User: The target is dimethylmenaquinone methyltransferase from Sneathiella: MLTEGEQRLKDIEQRLRGSHSASFSEQAVEREGDEVDERLEESVTREIALIRFALERISSGEYQTCSSCGEEINEARLKALPYTTICINCAEKG

The starting nanobody is: EVQLVESGGGLVQPGGSLRLSCAASGFGFRYFIMSWVRQAPGKGLEWIGRIPDPGLAEYNPSLESLVTISRDNSKNTLYLQMNSLRAEDTATYYCARNKDGSELPGVEALDYWGQGTTVTVSS

Predicted starting complex, target first:
Amino acid sequence: MLTEGEQRLKDIEQRLRGSHSASFSEQAVEREGDEVDERLEESVTREIALIRFALERISSGEYQTCSSCGEEINEARLKALPYTTICINCAEKG
Amino acid sequence: EVQLVESGGGLVQPGGSLRLSCAASGFGFRYFIMSWVRQAPGKGLEWIGRIPDPGLAEYNPSLESLVTISRDNSKNTLYLQMNSLRAEDTATYYCARNKDGSELPGVEALDYWGQGTTVTVSS
Repeated sequence: MLTEGEQRLKDIEQRLRGSHSASFSEQAVEREGDEVDERLEESVTREIALIRFALERISSGEYQTCSSCGEEINEARLKALPYTTICINCAEKG
Repeated sequence: EVQLVESGGGLVQPGGSLRLSCAASGFGFRYFIMSWVRQAPGKGLEWIGRIPDPGLAEYNPSLESLVTISRDNSKNTLYLQMNSLRAEDTATYYCARNKDGSELPGVEALDYWGQGTTVTVSS
């Protein structure tokens, strides 16, 4: 379970780094398109940071612990949302 | 109370483009996968795609070249950009929230739906 979660996170990170390199590092930065490319780059960078944070939570034993209320995050929720740090009850409350 | 309100539908000519919006309230929008679904007159529901946060949108393969899903968490708003519209794209378009823990795409994975906005593609 945690090993599968860790591998899924690493697989997602690899896809993001590969897709980012192919799409943006080549001729993607045009003078006229710099603002759009920066926003896309920020989105990918943010996602990679969240993946790394989730991996740290796995290492520290907190991956399944809601950061808001401390209750367990359902396994199915983590499979669907591998980077989430909050349980469904807290997510519903906003 | 979970509320999803679509807008931006209307009449558009073939080959045209349209962007639909879905305003969300009553839940932590950023913590849920969000989906678009459509239903042509007299037809069944057709799943268009979904988008997590963060993460890449996933699309119905038959529609992937025609649509782009995006979201703006600061505005609690989901978007559907549609291009090169055809008469067969005439439908009611629904914003929907994915059930928690559902890994599989599709209409069966949705727990709350908006009222829909109607797009008519006609000359």

Where does it sit on the target?

Expert: The site includes the target's helical residues E47, L50, A76, R77, K79, A80, I88, A91 and E92, and its loop residues L81, Y83, T84, I86 and G94. Numbering is sequential along each chain, with no antibody scheme. All structures and changes in binding described here are computed, not measured. Each candidate adds one mutation to the template, meaning the best design so far.

User: What does G28->V do in CDR1?

Expert: G28->V is predicted to bind worse. The glycine makes a backbone-to-backbone hydrogen bond with the target's A91, an approach that may leave little room for a side chain. The valine candidate has no reliable pose to confirm this.

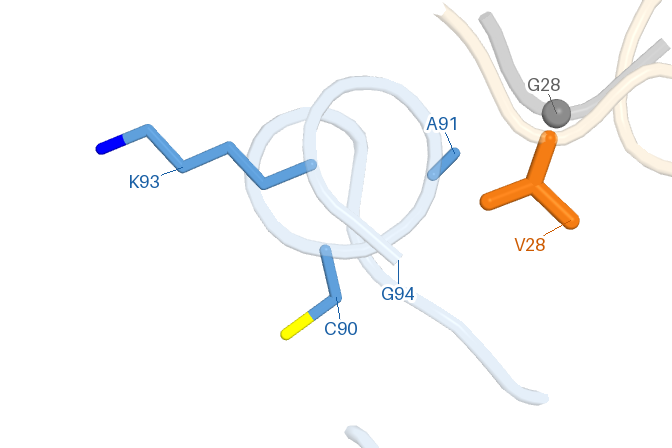
G28->V near target C90, A91, K93 and G94, with the old side chain gray, the new one orange and target residues blue. Each close-up shows one of several predicted models, with close polar atoms joined by dashes; the description keeps to bonds found in a majority of the models.

User: And G28->D?

Expert: This too is a poorer predicted binder, and its placement is uncertain. Since both a nonpolar and a charged replacement lose ground, glycine's small size or backbone freedom probably matters beside target A91.

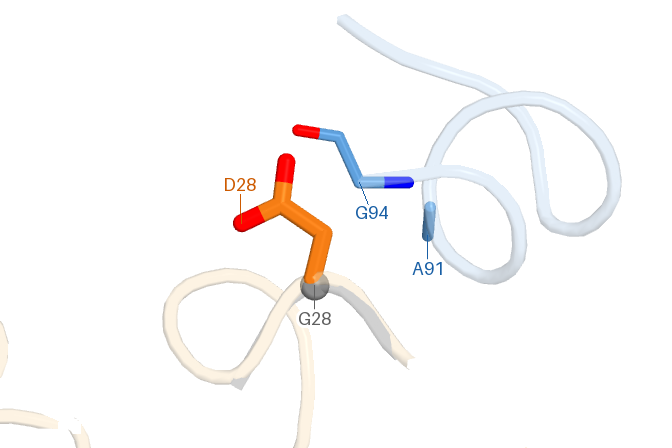
G28->D laid onto the template's pose, with target A91 and G94.

User: What about D53->E in CDR2?

Expert: Predicted binding is about the same. Either acid forms a salt bridge with target R46, although the binder's P54 loses its contact with target E47. The longer side chain brings no evident benefit, so D53 stays.

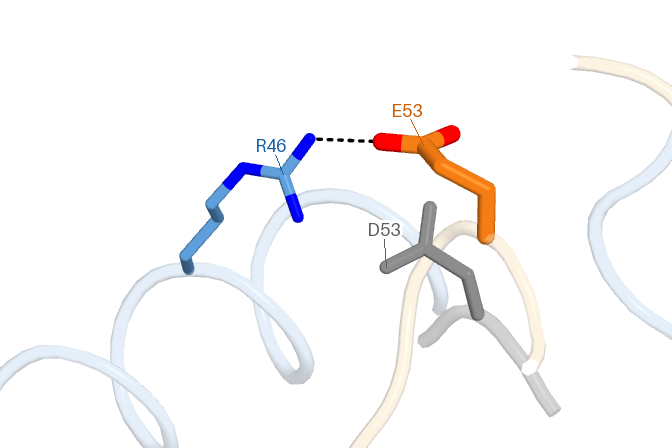
D53->E beside target R46.

User: How does G101->Y in CDR3 fare?

Expert: It is expected to be a far weaker binder. The glycine just brushes target A76, R77 and A80, and an aromatic ring may not fit against that helix. This is an inference, as the candidate cannot be placed with confidence.

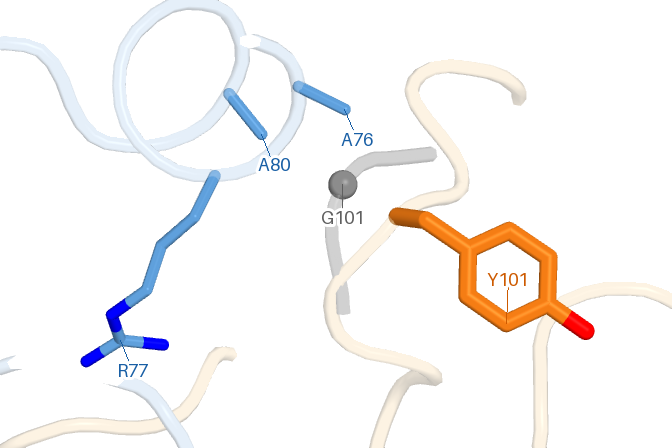
G101->Y with target A76, R77 and A80.

User: What happens with R30->Y in CDR1?

Expert: The candidate is predicted to bind worse. The binder's R30 lies near the target's R46, so removing a positive charge might seem helpful. The tyrosine has no dependable pose, and the contacts do not explain the loss.

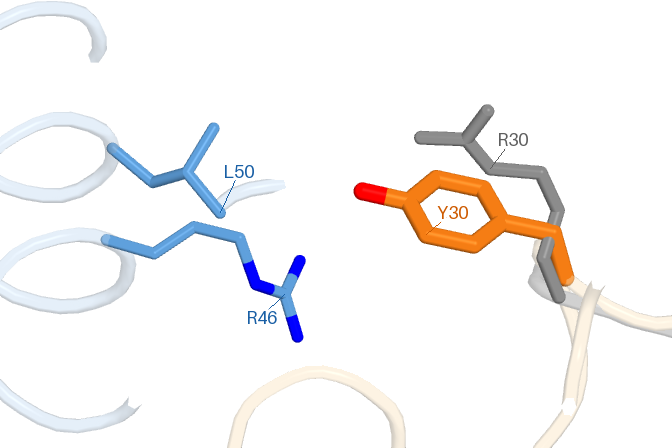
R30->Y with target R46 and L50.

User: And G55->H in CDR2?

Expert: G55->H gives a much poorer predicted binder. The glycine grazes target E47, while the histidine's contacts are uncertain. Its ring may crowd the target helix or disturb a turn that depends on glycine.

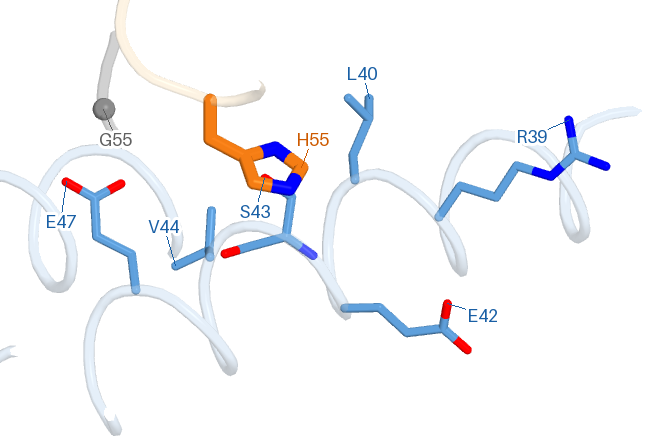
G55->H laid onto the template's pose, with target R39, L40, E42, S43, V44 and E47.

User: Next door, what does P54->V do?

Expert: It is predicted to bind better and becomes the template. Proline rests against target E47, L50 and Y83. Valine keeps L50 and Y83, both suited to a nonpolar side chain, and the binder's D53 now packs against target L81. Removing the proline ring may let the loop settle more comfortably.

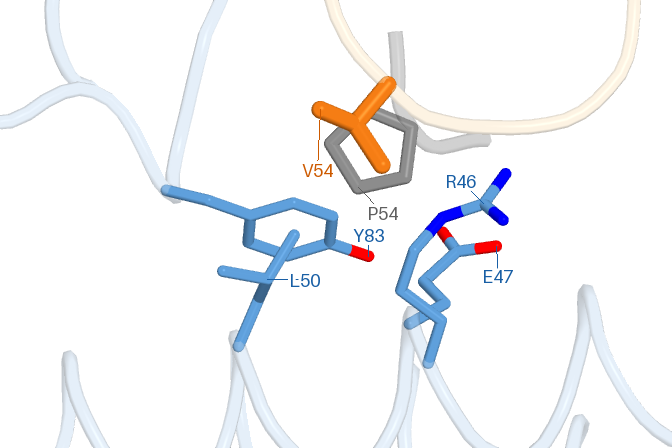
P54->V with target R46, E47, L50 and Y83.

User: What about E103->L in CDR3?

Expert: This is a better predicted binder, and the mutation is carried forward. Both side chains lie against target K79 and A80, but leucine plausibly suits the lysine's hydrocarbon stem and the alanine's methyl better than an acid does. The binder's V54 also gains contact with target E47.

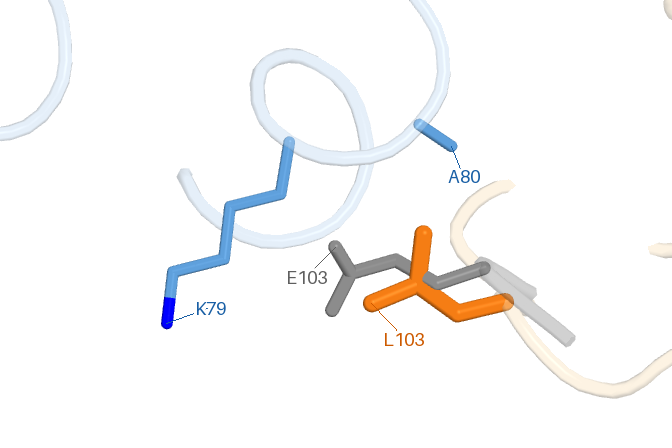
E103->L with target K79 and A80.

User: And P105->L, further along that loop?

Expert: Expected binding hardly changes. Neither proline nor leucine makes lasting contact with the target, so the added nonpolar surface has no apparent partner. The template keeps P105.

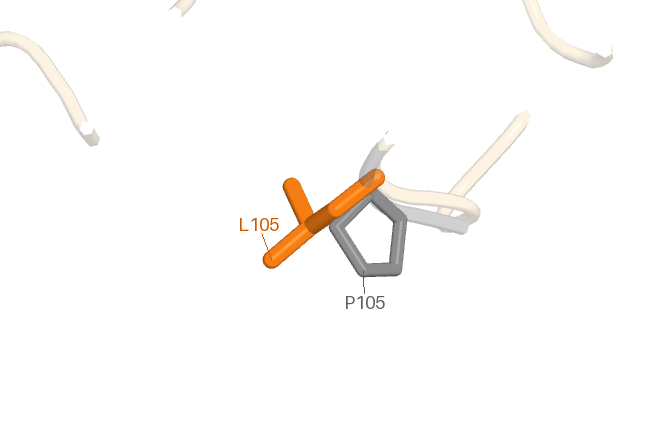
P105->L, with no target residue close enough to draw.

User: How does P52->N in CDR2 fare?

Expert: P52->N is expected to give a stronger binder and joins the template. Proline has no stable target contact, whereas asparagine lightly touches target L81; meanwhile the binder's V54 loses target E47. These small shifts hardly explain the gain, which may come from altered loop shape or flexibility.

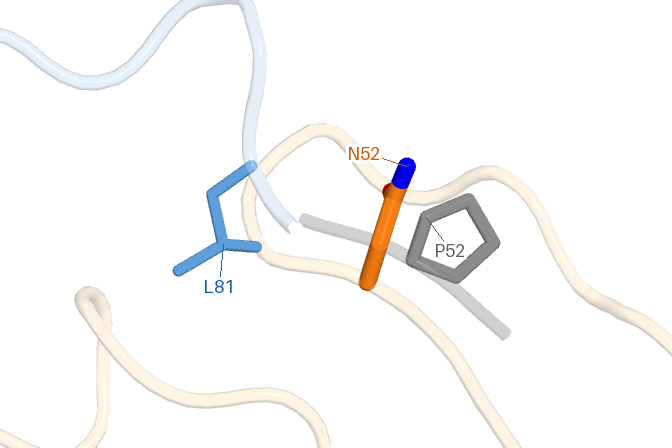
P52->N beside target L81.

User: Back in CDR3, what does G101->H do?

Expert: It is predicted to bind worse. Glycine skims target A76, R77 and A80, while histidine retains only a faint contact with A76. As with tyrosine, a ring probably keeps the loop from lying close to the helix.

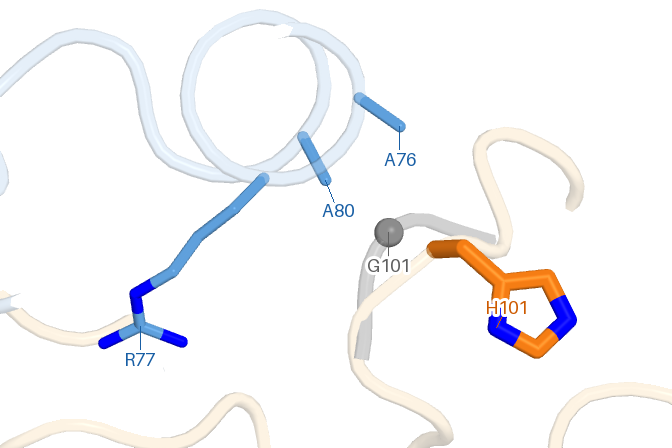
G101->H with target A76, R77 and A80.

User: What about F27->Y in CDR1?

Expert: The candidate is an equally good predicted binder, or nearly so. Phenylalanine only brushes target A91, E92 and G94, whereas tyrosine packs against E92. That firmer contact brings no clear advantage, and F27 stays.

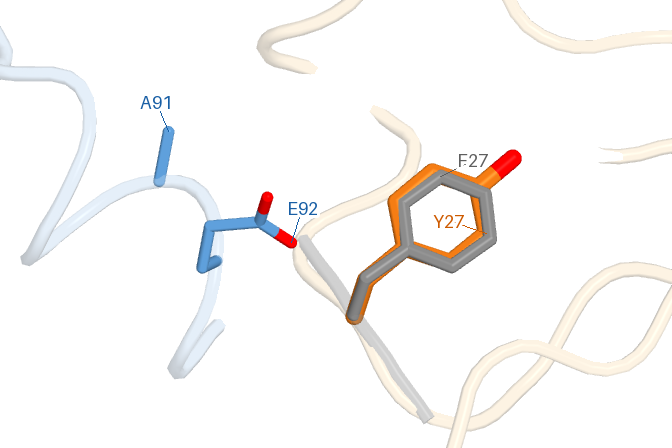
F27->Y with target A91 and E92.

User: And S102->G in CDR3?

Expert: Predicted binding holds steady, and the template is unchanged. Both residues just reach target A80, suggesting that the serine hydroxyl contributes little.

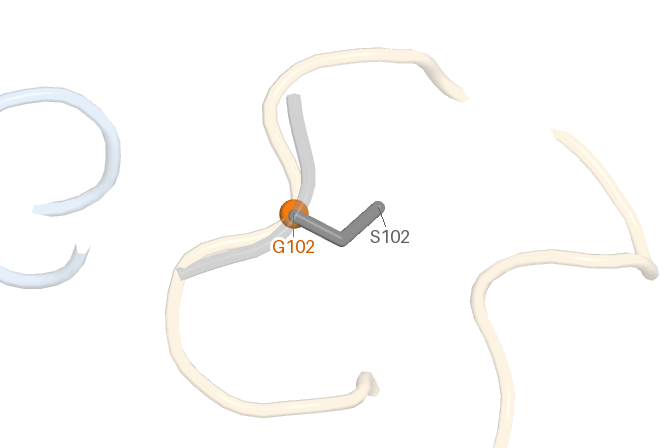
S102->G, with no target residue near enough to be shown.

User: What happens with F32->Y in CDR1?

Expert: A weaker binder is expected. Phenylalanine sits against target I88, A91 and E92. Tyrosine keeps I88 and A91 but loses E92, and the salt bridge from the binder's R97 to target E92 disappears too. The added hydroxyl may displace that glutamate, affecting a second loop's contact.

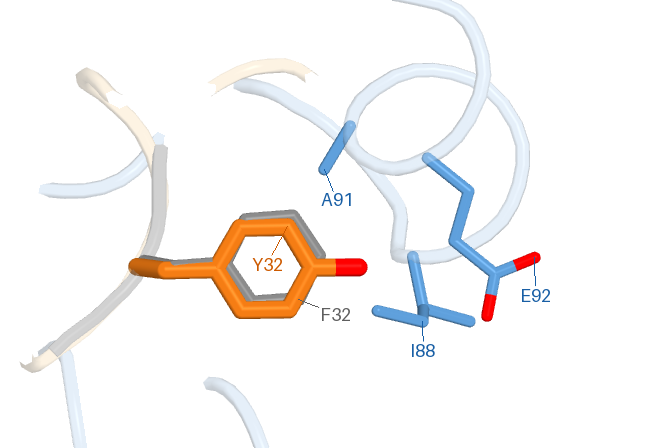
F32->Y with target I88, A91 and E92.

User: How about P105->K?

Expert: It is predicted to bind about as well as the template, which keeps proline. Lysine finds no consistent partner on the target, just like proline and leucine, so this position appears tolerant.

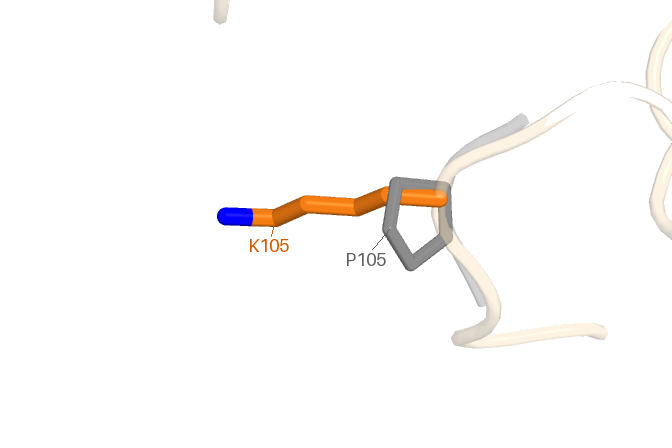
P105->K, with no target residue within drawing range.

User: And its neighbor, L104->G?

Expert: L104->G makes no real difference to predicted binding and is not carried forward. Neither residue steadily engages the target, which probably explains why removing the whole side chain costs so little.

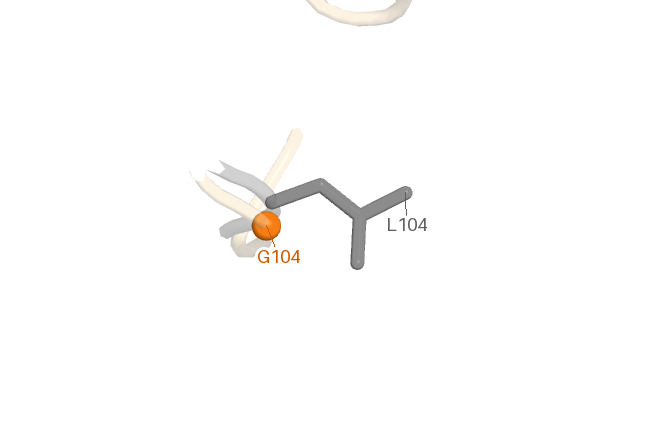
L104->G, with no target residue close enough to appear.

User: What does L103->V do?

Expert: Expected binding is much the same, so leucine stays. Valine preserves the packing against target K79 and A80, suggesting that nonpolar character matters more here than exact length.

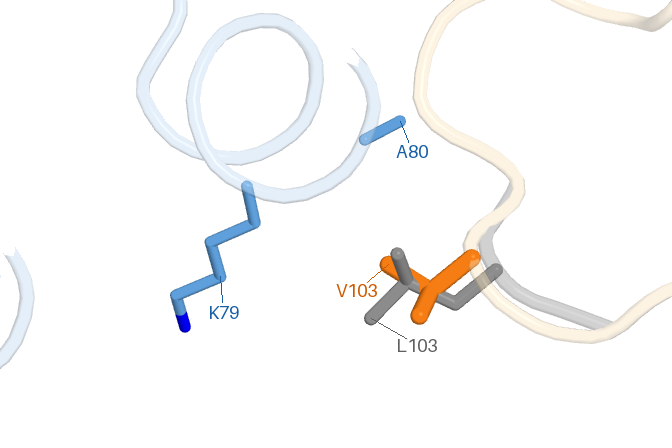
L103->V with target K79 and A80.

User: What about F27->Q?

Expert: This is a poorer predicted binder. Glutamine trades light contacts with target A91, E92 and G94 for packing against target K93, and the binder's G28 loses its backbone hydrogen bond to A91. An aromatic residue, whether phenylalanine or tyrosine, may hold CDR1 in position for that bond.

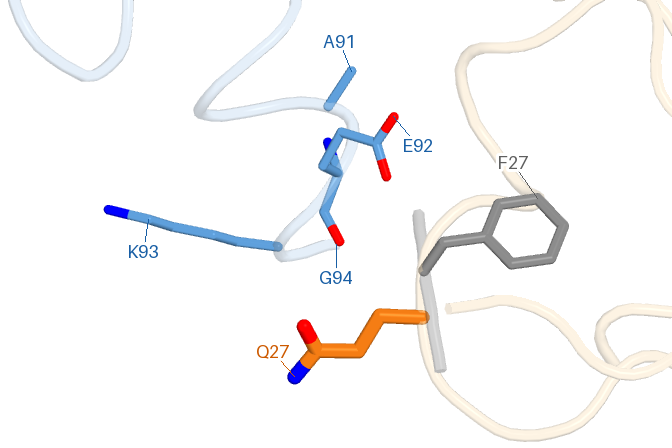
F27->Q with target A91, E92, K93 and G94.

User: And G26->P, also in CDR1?

Expert: Predicted binding is essentially unchanged, and G26 stays. Glycine grazes target E92, and proline grazes both E92 and K93. This edge of the interface seems to accept a stiffer backbone without benefiting from it.

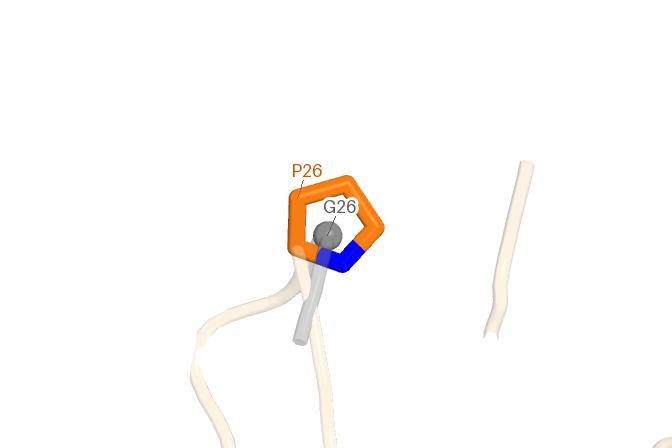
G26->P, with no target residue near enough to draw.

User: Which design is best overall?

Expert: The one carrying P52->N/P54->V/E103->L, which is predicted to bind far better than the start and has a confidently modelled interface. Its sequence is: EVQLVESGGGLVQPGGSLRLSCAASGFGFRYFIMSWVRQAPGKGLEWIGRINDVGLAEYNPSLESLVTISRDNSKNTLYLQMNSLRAEDTATYYCARNKDGSLLPGVEALDYWGQGTTVTVSS

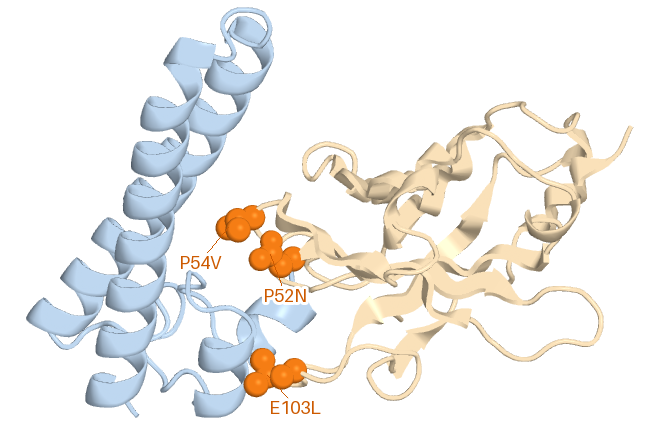
The whole final complex, with the target pale blue, the binder pale orange and the side chains of P52->N/P54->V/E103->L as orange spheres.

User: What does this target want from a binder?

Expert: The predictions favor nonpolar packing from all three loops, supported by hydrogen bonds and salt bridges. In CDR1, G28 bonds to the backbone of target A91. The binder's Y31 lies against target I86 and A91 and makes a backbone hydrogen bond to target R77, its F32 covers target I88, A91 and E92, and its I33 meets target L81. In CDR3, R97 pairs with target E92, and D100 with target R77. No candidate mutates binder positions 31, 33, 97 or 100, so their importance rests on modelled contacts alone.

In CDR2, the predictions prefer asparagine at 52 and valine at 54 over proline, with the valine against target L50 and Y83. Alongside them, the binder's D53 meets target L81 and its L56 meets target E47. At binder position 103, leucine or valine suits target K79 and A80, and at binder position 27 an aromatic ring is favored.

The binder changes to avoid, by these predictions, are replacing glycine at 28, adding bulky rings at 55 or 101, and placing glutamine at 27 or tyrosine at 30 or 32. Positions 26, 102, 104 and 105 tolerate the mutations tried but offer no predicted gain.